# Refining a minibinder against Mini-ribonuclease 3

The target is Mini-ribonuclease 3 from an Oscillospiraceae bacterium: MAETNQYNSLSLAFLGDAVYSLMVRERLIKDSGLSAGRLHKMSVESVNAAAQSEAMHRILPLLTEEENDVFRRARNSHPHHVPKNQETGDYHYATALEALFGYLYLEKKYDRLNELFEVIYSQR

The starting binder has 67 residues: NSADDDALIAYLERPFADTFDEYSEVRFNGSGADAEERRARYQDILIYLLFKLRIAIDRREERRRRQ

In silico complex, binder last:
């Protein structure tokens, strides 16, 4: 998949939204025996823009040069709109987190995804 | 040709970005059954646009390898 860099950052973020949400739900199930309905509610609280922005800031010092390039491109890629009632920086950083996770997923770097997610989840 | 591929990609990227912003509005700020239905519709649009983008990107890569 040497072609992953040909996808724009928002396409990667759309994929990464699903990847990150899956990883959150997987971890919540492993850490507890909660019902699916309760797990869904808790996962929503972990995938909001502010939470994702905080997560992105936590892993920023750990990024490789390649990963930093993905982050910077995604952070700078927003065209014209920020969701209402969102801090502008939070939306840009949340989108960058999702683009990074989408990128790593397409590159099949699953161990790296787990490594970064462990940093995010363990600091809760 | 290569110019046609670049033009199609650019043509698709704009509605993708606009739809992703609307999707993000709903997923971050929406609530209730109406928000869930709108979220699903935006997801369907984004999946469709991404499928078209993949085809255009793959064709551009194939032409580059053949030239």
């Amino acid at each position: 998949m040497a072609e992953t860099n040909q996808y724009n950052s928002l396409s990667l973020a759309f994929l990464g939204d699903a990847v990150y949400s899956l990883m959150v739900r997987e971890r919540l199930i492993k850490d507890s025996g909660l019902s699916a309905g309760r797990l869904h509610k808790m996962s929503v609280e972990s995938v909001n823009a502010a939470a994702q922005s905080e997560a992105m800031h936590r892993i920023l010092p750990l990024l490789t040069e390649e990963e930093n390039d993905v982050f910077r491109r995604a952070r700078n890629s927003h065209p014209h709109h920020v969701p209402k009632n969102q801090e502008t920086g939070d939306y840009h950083y949340a989108t960058a987190l999702e683009a990074l996770f989408g990128y790593l997923y397409l590159e099949k770097k699953y161990d790296r995804l787990n490594e970064l997610f462990e940093v995010i989840y363990s600091q809760r | 040709n290569s110019a046609d591929d670049d033009a199609l990609i650019a043509y698709l990227e704009r509605p993708f970005a606009d739809t992703f912003d609307e999707y993000s509005e709903v997923r971050f700020n929406g609530s209730g059954a109406d928000a869930e239905e709108r979220r699903a519709r935006y997801q369907d649009i984004l999946i469709y646009l991404l499928f078209k983008l993949r085809i255009a990107i793959d064709r551009r890569e194939e032409r580059r390898r053949r030239q």

Two binder helices lie across the site. The target offers a nonpolar patch around Tyr7, Leu10 and Phe14, the acidic pair Asp17 and Glu98, and Tyr91 beside a loop carrying Pro83 and Lys84. Every structure and binding outcome here is computed, and none is measured.

Each candidate adds binder substitutions to the reference, meaning the best design so far.

## Y23W, L50A and R54W

Binder Tyr23 lies against target Phe14 and hydrogen-bonds to Asp17. Binder Leu50 meets target Tyr7 and Phe14, while binder Arg54 grazes that tyrosine. Against the starting reference, the candidate is predicted to bind far worse. No reliable complex emerges. Shortening Leu50 may remove useful packing, but the three effects cannot be separated.

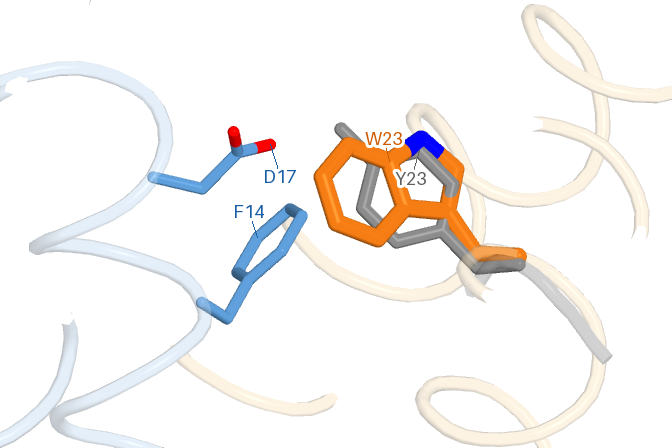
Y23W overlaid on the reference pose near target Phe14 and Asp17, with the old side chain gray, the new one orange and target residues blue. Each close-up shows one of several predicted models, with close polar atoms joined by dashes; the text goes by what most predictions agree on, which may be fewer bonds.

## Q43E and I47M

On the second helix, binder Gln43 skims target Phe14, and binder Ile47 rests against it. These substitutions are predicted to leave binding about as it is, so the reference stays. Glu43 and Met47 repeat the old contacts, suggesting that methionine can stand in for isoleucine beside this ring.

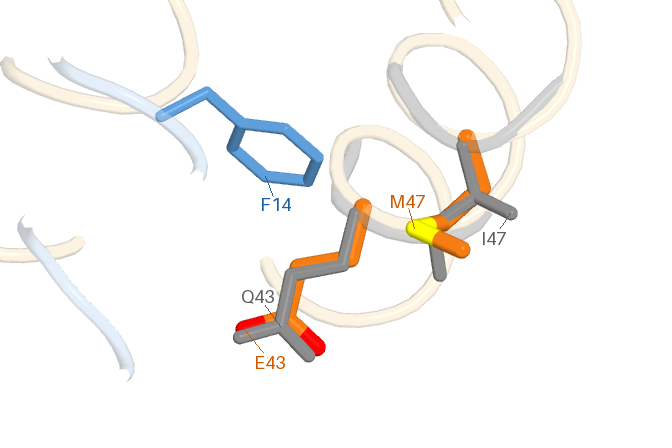
I47M and Q43E beside target Phe14.

## Y23W and I47M

Binder Tyr23 and Ile47 reach target Phe14 from different helices, and the tyrosine hydrogen-bonds to target Asp17. Benchmarked against the reference, this candidate ranks higher for predicted binding, and both substitutions carry forward.

Trp23 touches both target residues without the hydrogen bond, and Met47 keeps its contact. Binder Gln43 and Leu53 settle against target Phe14 and Tyr7 respectively, while binder Glu13 leaves target Asn8. Broader packing plausibly outweighs the lost polar contacts.

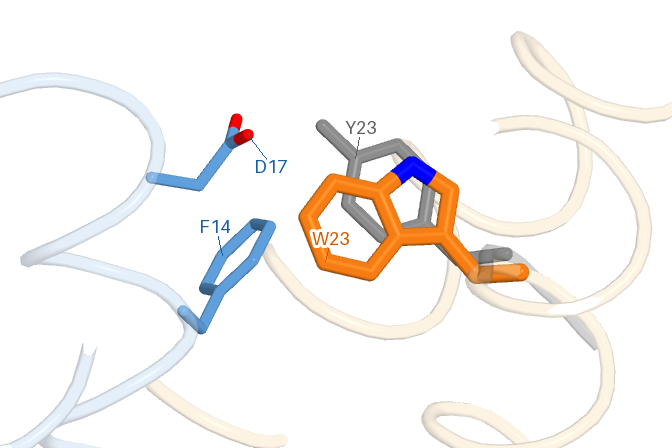
Y23W with target Phe14 and Asp17.

## R14K and F20H

In the first helix, binder Arg14 brushes target His80, while binder Phe20 sits among target Leu10, Ala13 and Phe14. Predicted binding is far worse than for the reference, with no dependable placement. Histidine, smaller and more polar, may fill this nonpolar spot poorly, though R14K could contribute.

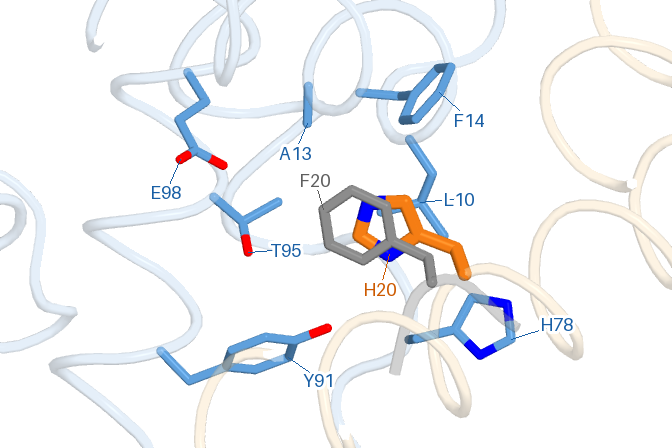
F20H amid target Leu10, Ala13, Phe14 and Tyr91.

## W23Q and R60F

Binder Trp23 covers target Phe14 and Asp17, and binder Arg60 hydrogen-bonds to target Gln6. The pair of substitutions is predicted to weaken binding greatly. The new contacts are uncertain, but glutamine lacks an aromatic face and phenylalanine cannot make that hydrogen bond, so either could matter.

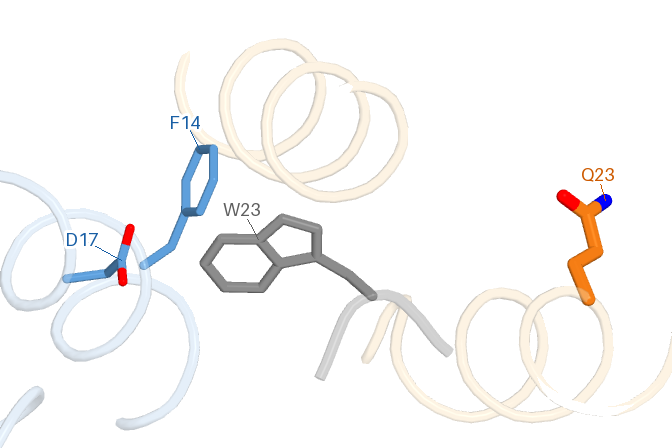
W23Q superimposed on the reference pose, with target Phe14 and Asp17.

## F20Y and L46F

Binder Phe20 and Leu46 both press on target Phe14, and the former also meets target Leu10 and Ala13. Compared with the reference, the candidate ranks far lower for predicted binding and finds no convincing fit. A bulkier residue 46 may crowd the shared patch, but this pairing cannot show which substitution is responsible.

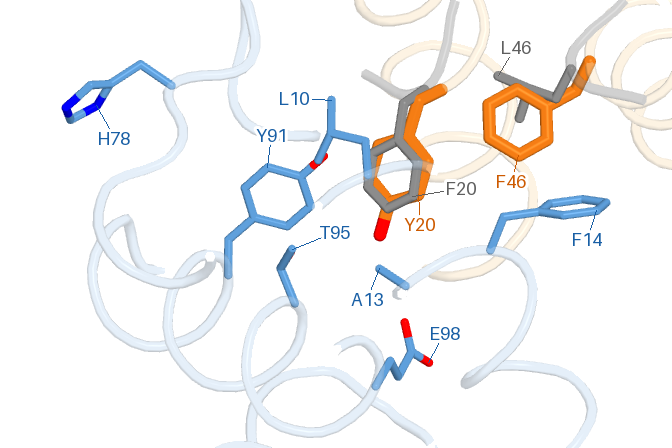
F20Y and L46F with target Leu10, Phe14, Tyr91 and Glu98.

## F16E, D21Y and S24I

Binder Phe16 contacts target Leu10, Ser11 and Phe14. Binder Asp21 hydrogen-bonds to target His78 and Tyr91, and binder Ser24 also touches that tyrosine. Modelled binding is far worse than the reference's, and the pose is unresolved. Likely costs include a charge on nonpolar surface and bulk where small polar residues fit.

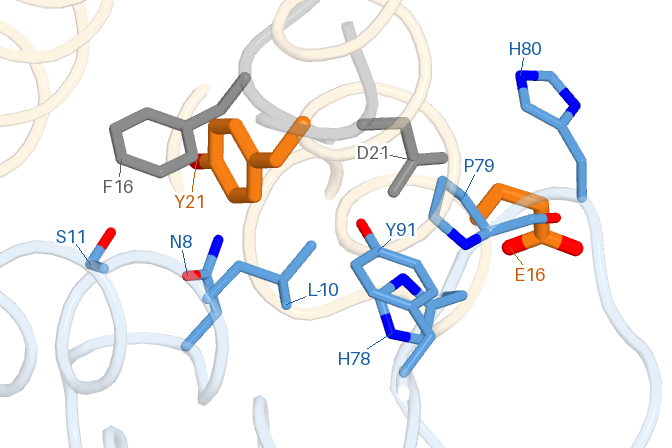
D21Y and F16E laid onto the reference pose near target Leu10, Ser11, His78 and Tyr91.

## F16M and R60L

Binder Phe16 lies on the patch around target Leu10, while binder Arg60, late in the second helix, bonds to target Gln6. Together the substitutions are expected to weaken binding sharply. No trustworthy complex forms. Methionine preserves nonpolar character, so the loss may reflect ring shape, the missing arginine or both.

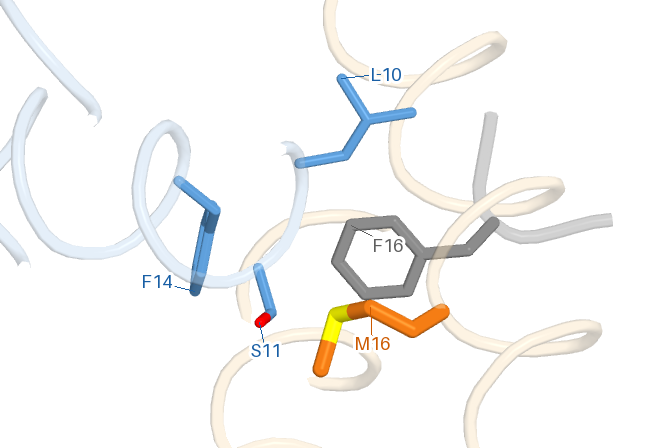
F16M beside target Leu10, Ser11 and Phe14.

## W23V, R60S and R64T

Binder Trp23 spans target Phe14 and Asp17. Binder Arg60 bonds to target Gln6, which binder Arg64 only grazes. Set against the reference, the candidate ranks far lower for predicted binding, without a settled pose. Valine probably cannot cover what tryptophan does, though two arginines also disappear.

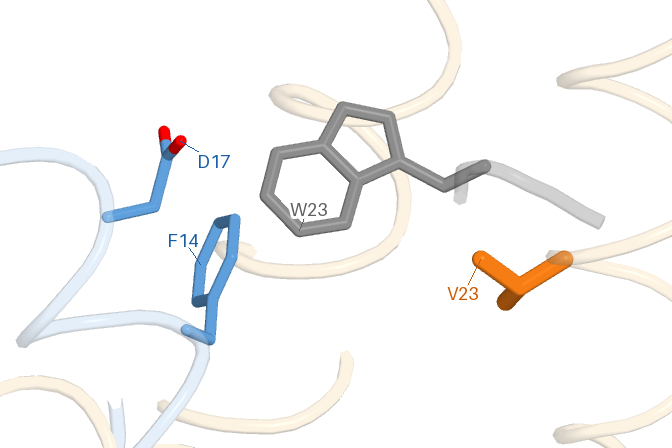
W23V overlaid on the reference pose by target Phe14 and Asp17.

## D18N, L50G and I57G

Binder Asp18 has no lasting target contact. Binder Leu50 and Ile57 share target Tyr7, and also reach target Phe14 and Gln6 respectively. Computed binding is far worse than for the reference, and placement is unreliable. The glycines remove packing surface and may also loosen the second helix.

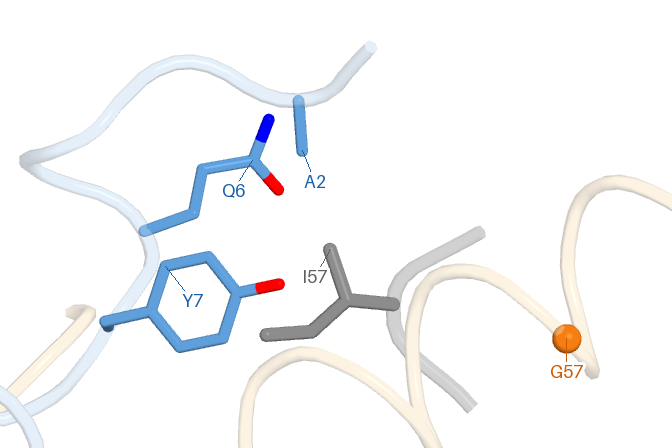
I57G placed on the reference pose, with target Ala2, Gln6 and Tyr7.

## R14Y and R60E

Binder Arg14 lightly meets target His80, and binder Arg60 hydrogen-bonds to target Gln6. These substitutions are predicted to weaken binding severely, leaving no credible pose. Reversing a charge near the target's N-terminus may be unfavorable, but such modest contacts do not explain so large a drop.

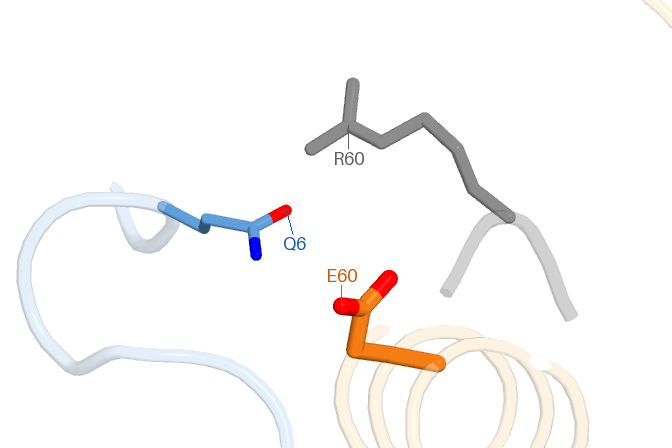
R60E superimposed on the reference pose beside target Gln6.

## F28I, M47R and L50F

Binder Phe28 rests on target Val47, Ala49 and Tyr91. Binder Met47 and Leu50 touch target Phe14, with the leucine also on target Tyr7. Benchmarked against the reference, the candidate ranks about equally for predicted binding and is not kept.

Ile28 meets target Pro83 and Tyr91, Arg47 retains target Phe14, and Phe50 adds target Ser11 and Leu15. Among other shifts, binder Arg27 loses its salt bridge to target Glu98. Gains and losses may cancel.

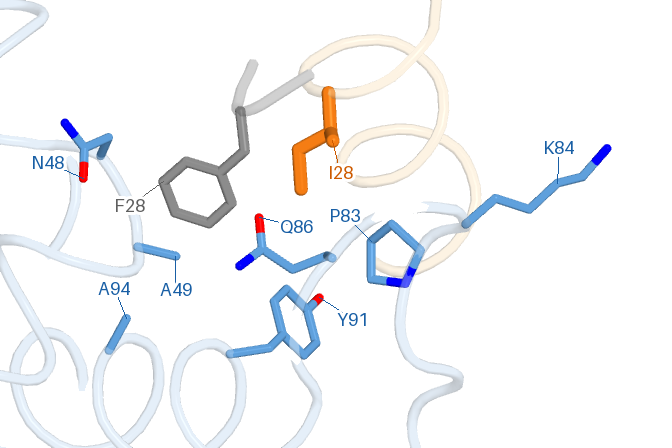
F28I among target Ala49, Pro83 and Tyr91.

## A17Y and L46H

Binder Ala17 scarcely reaches target Leu10, while binder Leu46 leans on target Phe14. Relative to the reference, predicted binding is far worse, with no clear bound arrangement. Tyrosine may be too large for position 17, or histidine a poor replacement for leucine's nonpolar packing.

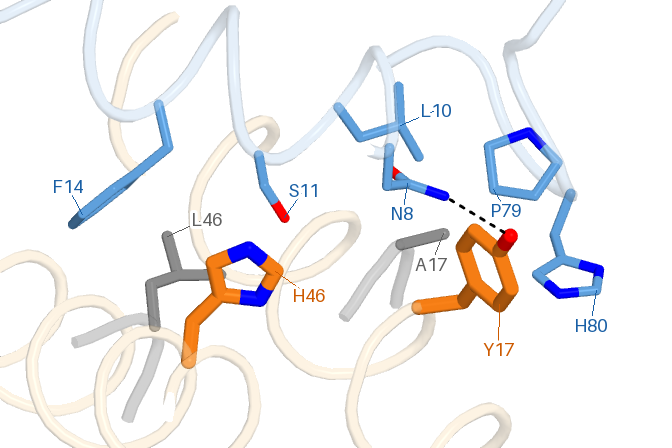
A17Y and L46H with target Leu10, Phe14 and Pro79.

## Q43E and R54W

Binder Gln43 contacts target Phe14, and binder Arg54 just brushes target Tyr7. The substitutions are predicted to strengthen binding greatly, and both enter the reference.

Glu43 keeps its contact. Trp54 nestles against target Tyr7, Ser11, Leu12 and Leu106, hydrogen-bonding to the serine. Binder Ser24 and Asp58 gain hydrogen bonds to target Tyr91 and Tyr7 respectively, while binder Arg60 loses its bond to target Gln6. An indole's broad face and NH group seem suited to this mixed surface, although R54W is never tested alone. With both tryptophans now accepted, L50A becomes the main suspect in the first candidate.

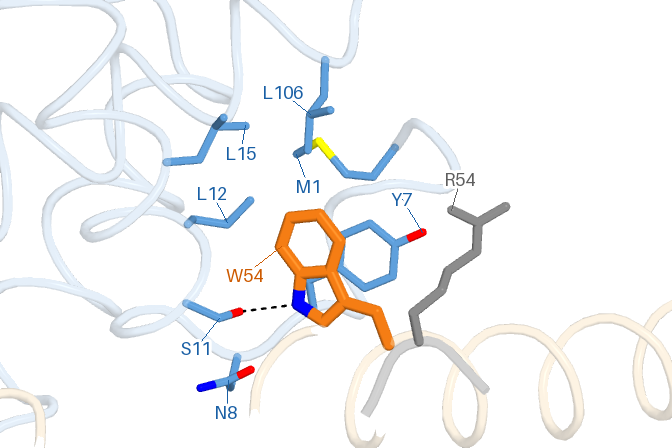
R54W with target Tyr7, Ser11, Leu12 and Leu106.

## R27H and M47A

Binder Arg27 forms salt bridges with target Asp17 and Glu98, and binder Met47 lies on target Phe14. Next to the reference, the candidate ranks far lower for predicted binding and cannot be placed reliably. Histidine, shorter and mostly uncharged, probably cannot bridge the acids, while alanine offers little packing.

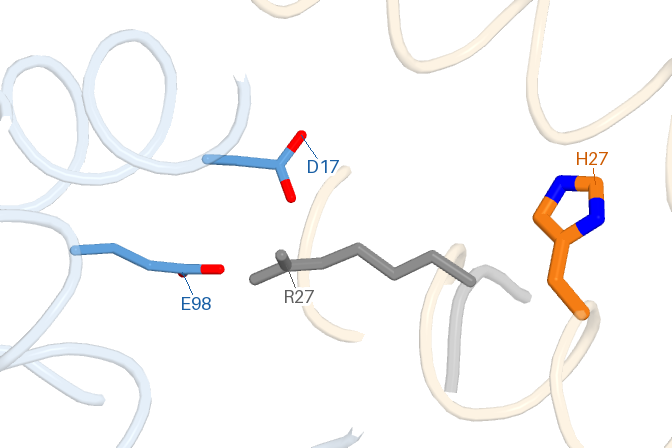
R27H laid onto the reference pose near target Asp17 and Glu98.

## F20Y, G30E and I55E

Binder Phe20 touches target Leu10, Ala13, Phe14 and Tyr91. Gly30 in the binder's loop and Ile55 in its second helix make no consistent target contact. Predicted binding is better than the reference's, so all three substitutions carry forward.

Tyr20 keeps the ring's contacts, adds target His78 and Thr95, and hydrogen-bonds to target Glu98. Its hydroxyl plausibly suits the patch's polar edge, though the new glutamates could help without steady contacts of their own. The earlier loss with F20Y may therefore reflect L46F or the different background.

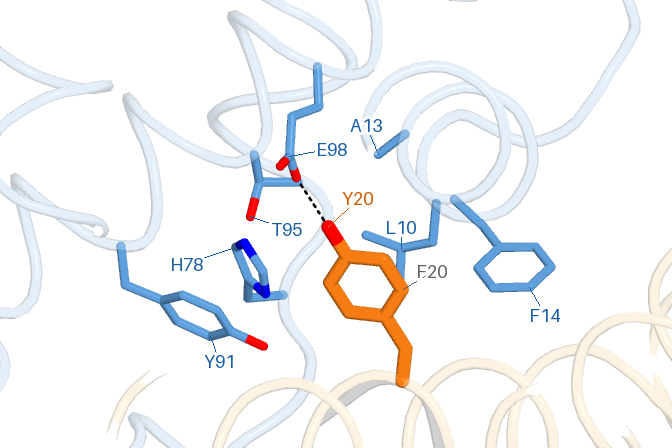
F20Y amid target Phe14, His78, Thr95 and Glu98.

## E36D and E61L

Binder Glu36 has no regular target partner, while binder Glu61 touches target Ala2 and Gln6. The substitutions are predicted to weaken binding. Asp36 remains unengaged, Leu61 meets target Glu3 and Gln6, and binder Asp58 loses its hydrogen bond to the backbone of target Ala2. This end of the interface may prefer a polar residue.

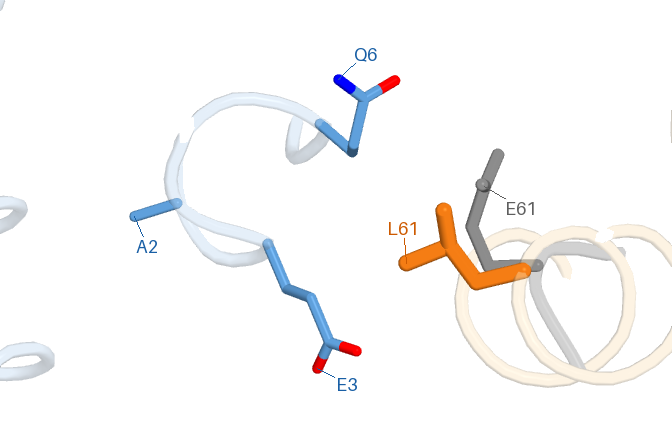
E61L beside target Ala2, Glu3 and Gln6.

## F16M and E25T

Binder Phe16 rests on target Leu10 and Ser11. Binder Glu25 lies along target Pro83 and Lys84, hydrogen-bonding to the lysine's backbone. Against the reference, the candidate ranks far lower for predicted binding.

Met16 keeps both partners, but Thr25 hardly reaches the loop and loses the bond. Binder Ser24 and Asp58 also each lose a hydrogen bond. Threonine may be too short, although F16M features in an earlier large loss too.

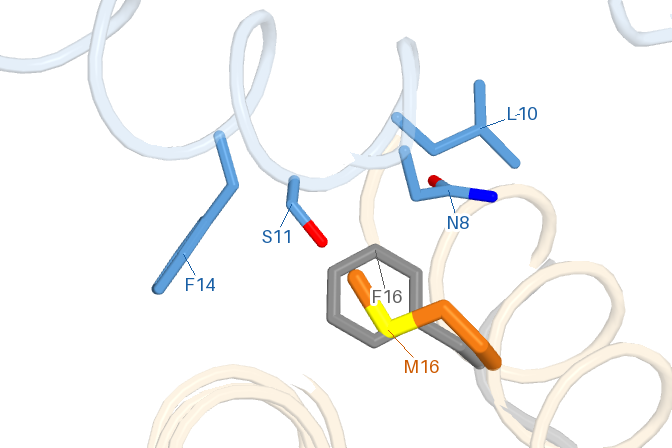
F16M with target Asn8, Leu10, Ser11 and Phe14.

## The resulting design

The best design carries F20Y, Y23W, G30E, Q43E, I47M, R54W and I55E, and is predicted to bind far better than the start.

Its sequence is: NSADDDALIAYLERPFADTYDEWSEVRFNESGADAEERRARYEDILMYLLFKLWEAIDRREERRRRQ

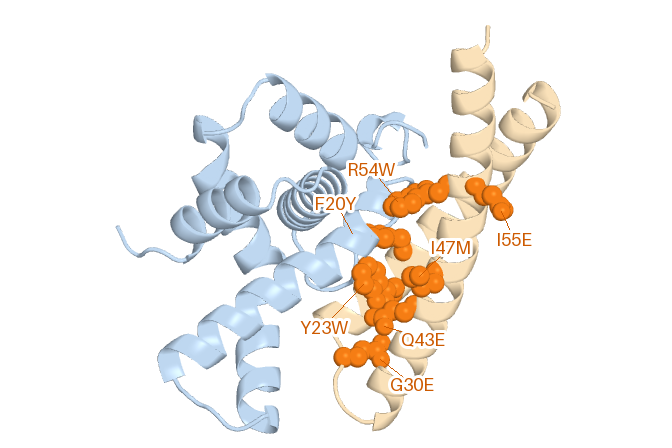
The final complex, with the target pale blue, the binder pale orange and side chains that differ from the start as orange spheres.

## What this target wants from a binder

The predictions favor aromatic binder residues along the target helix bearing Phe14: Phe16, Tyr20, Trp23 and Trp54. Tyr20 and Trp54 combine packing with hydrogen bonds, to target Glu98 and Ser11 respectively. Binder Leu46, Met47, Leu50 and Ile57 complete the nonpolar face, and positions 28, 47 and 50 appear to accept some other sizeable side chains.

Around this core, the models favor polar residues with suitable reach: binder Arg27 for target Asp17 and Glu98, binder Asp21 and Ser24 for target Tyr91, binder Glu25 for the target loop, and binder Asp58 and Glu61 for the target's N-terminus.

They disfavor candidates that trim core residues to alanine or glycine, replace the aromatics with smaller side chains, put a ring at position 46, or shorten binder Glu25 or Arg27. Every candidate replacing binder Arg60 also fares badly, though its hydrogen bond seems dispensable. Because the substitutions all come in groups, each single-position preference remains an inference.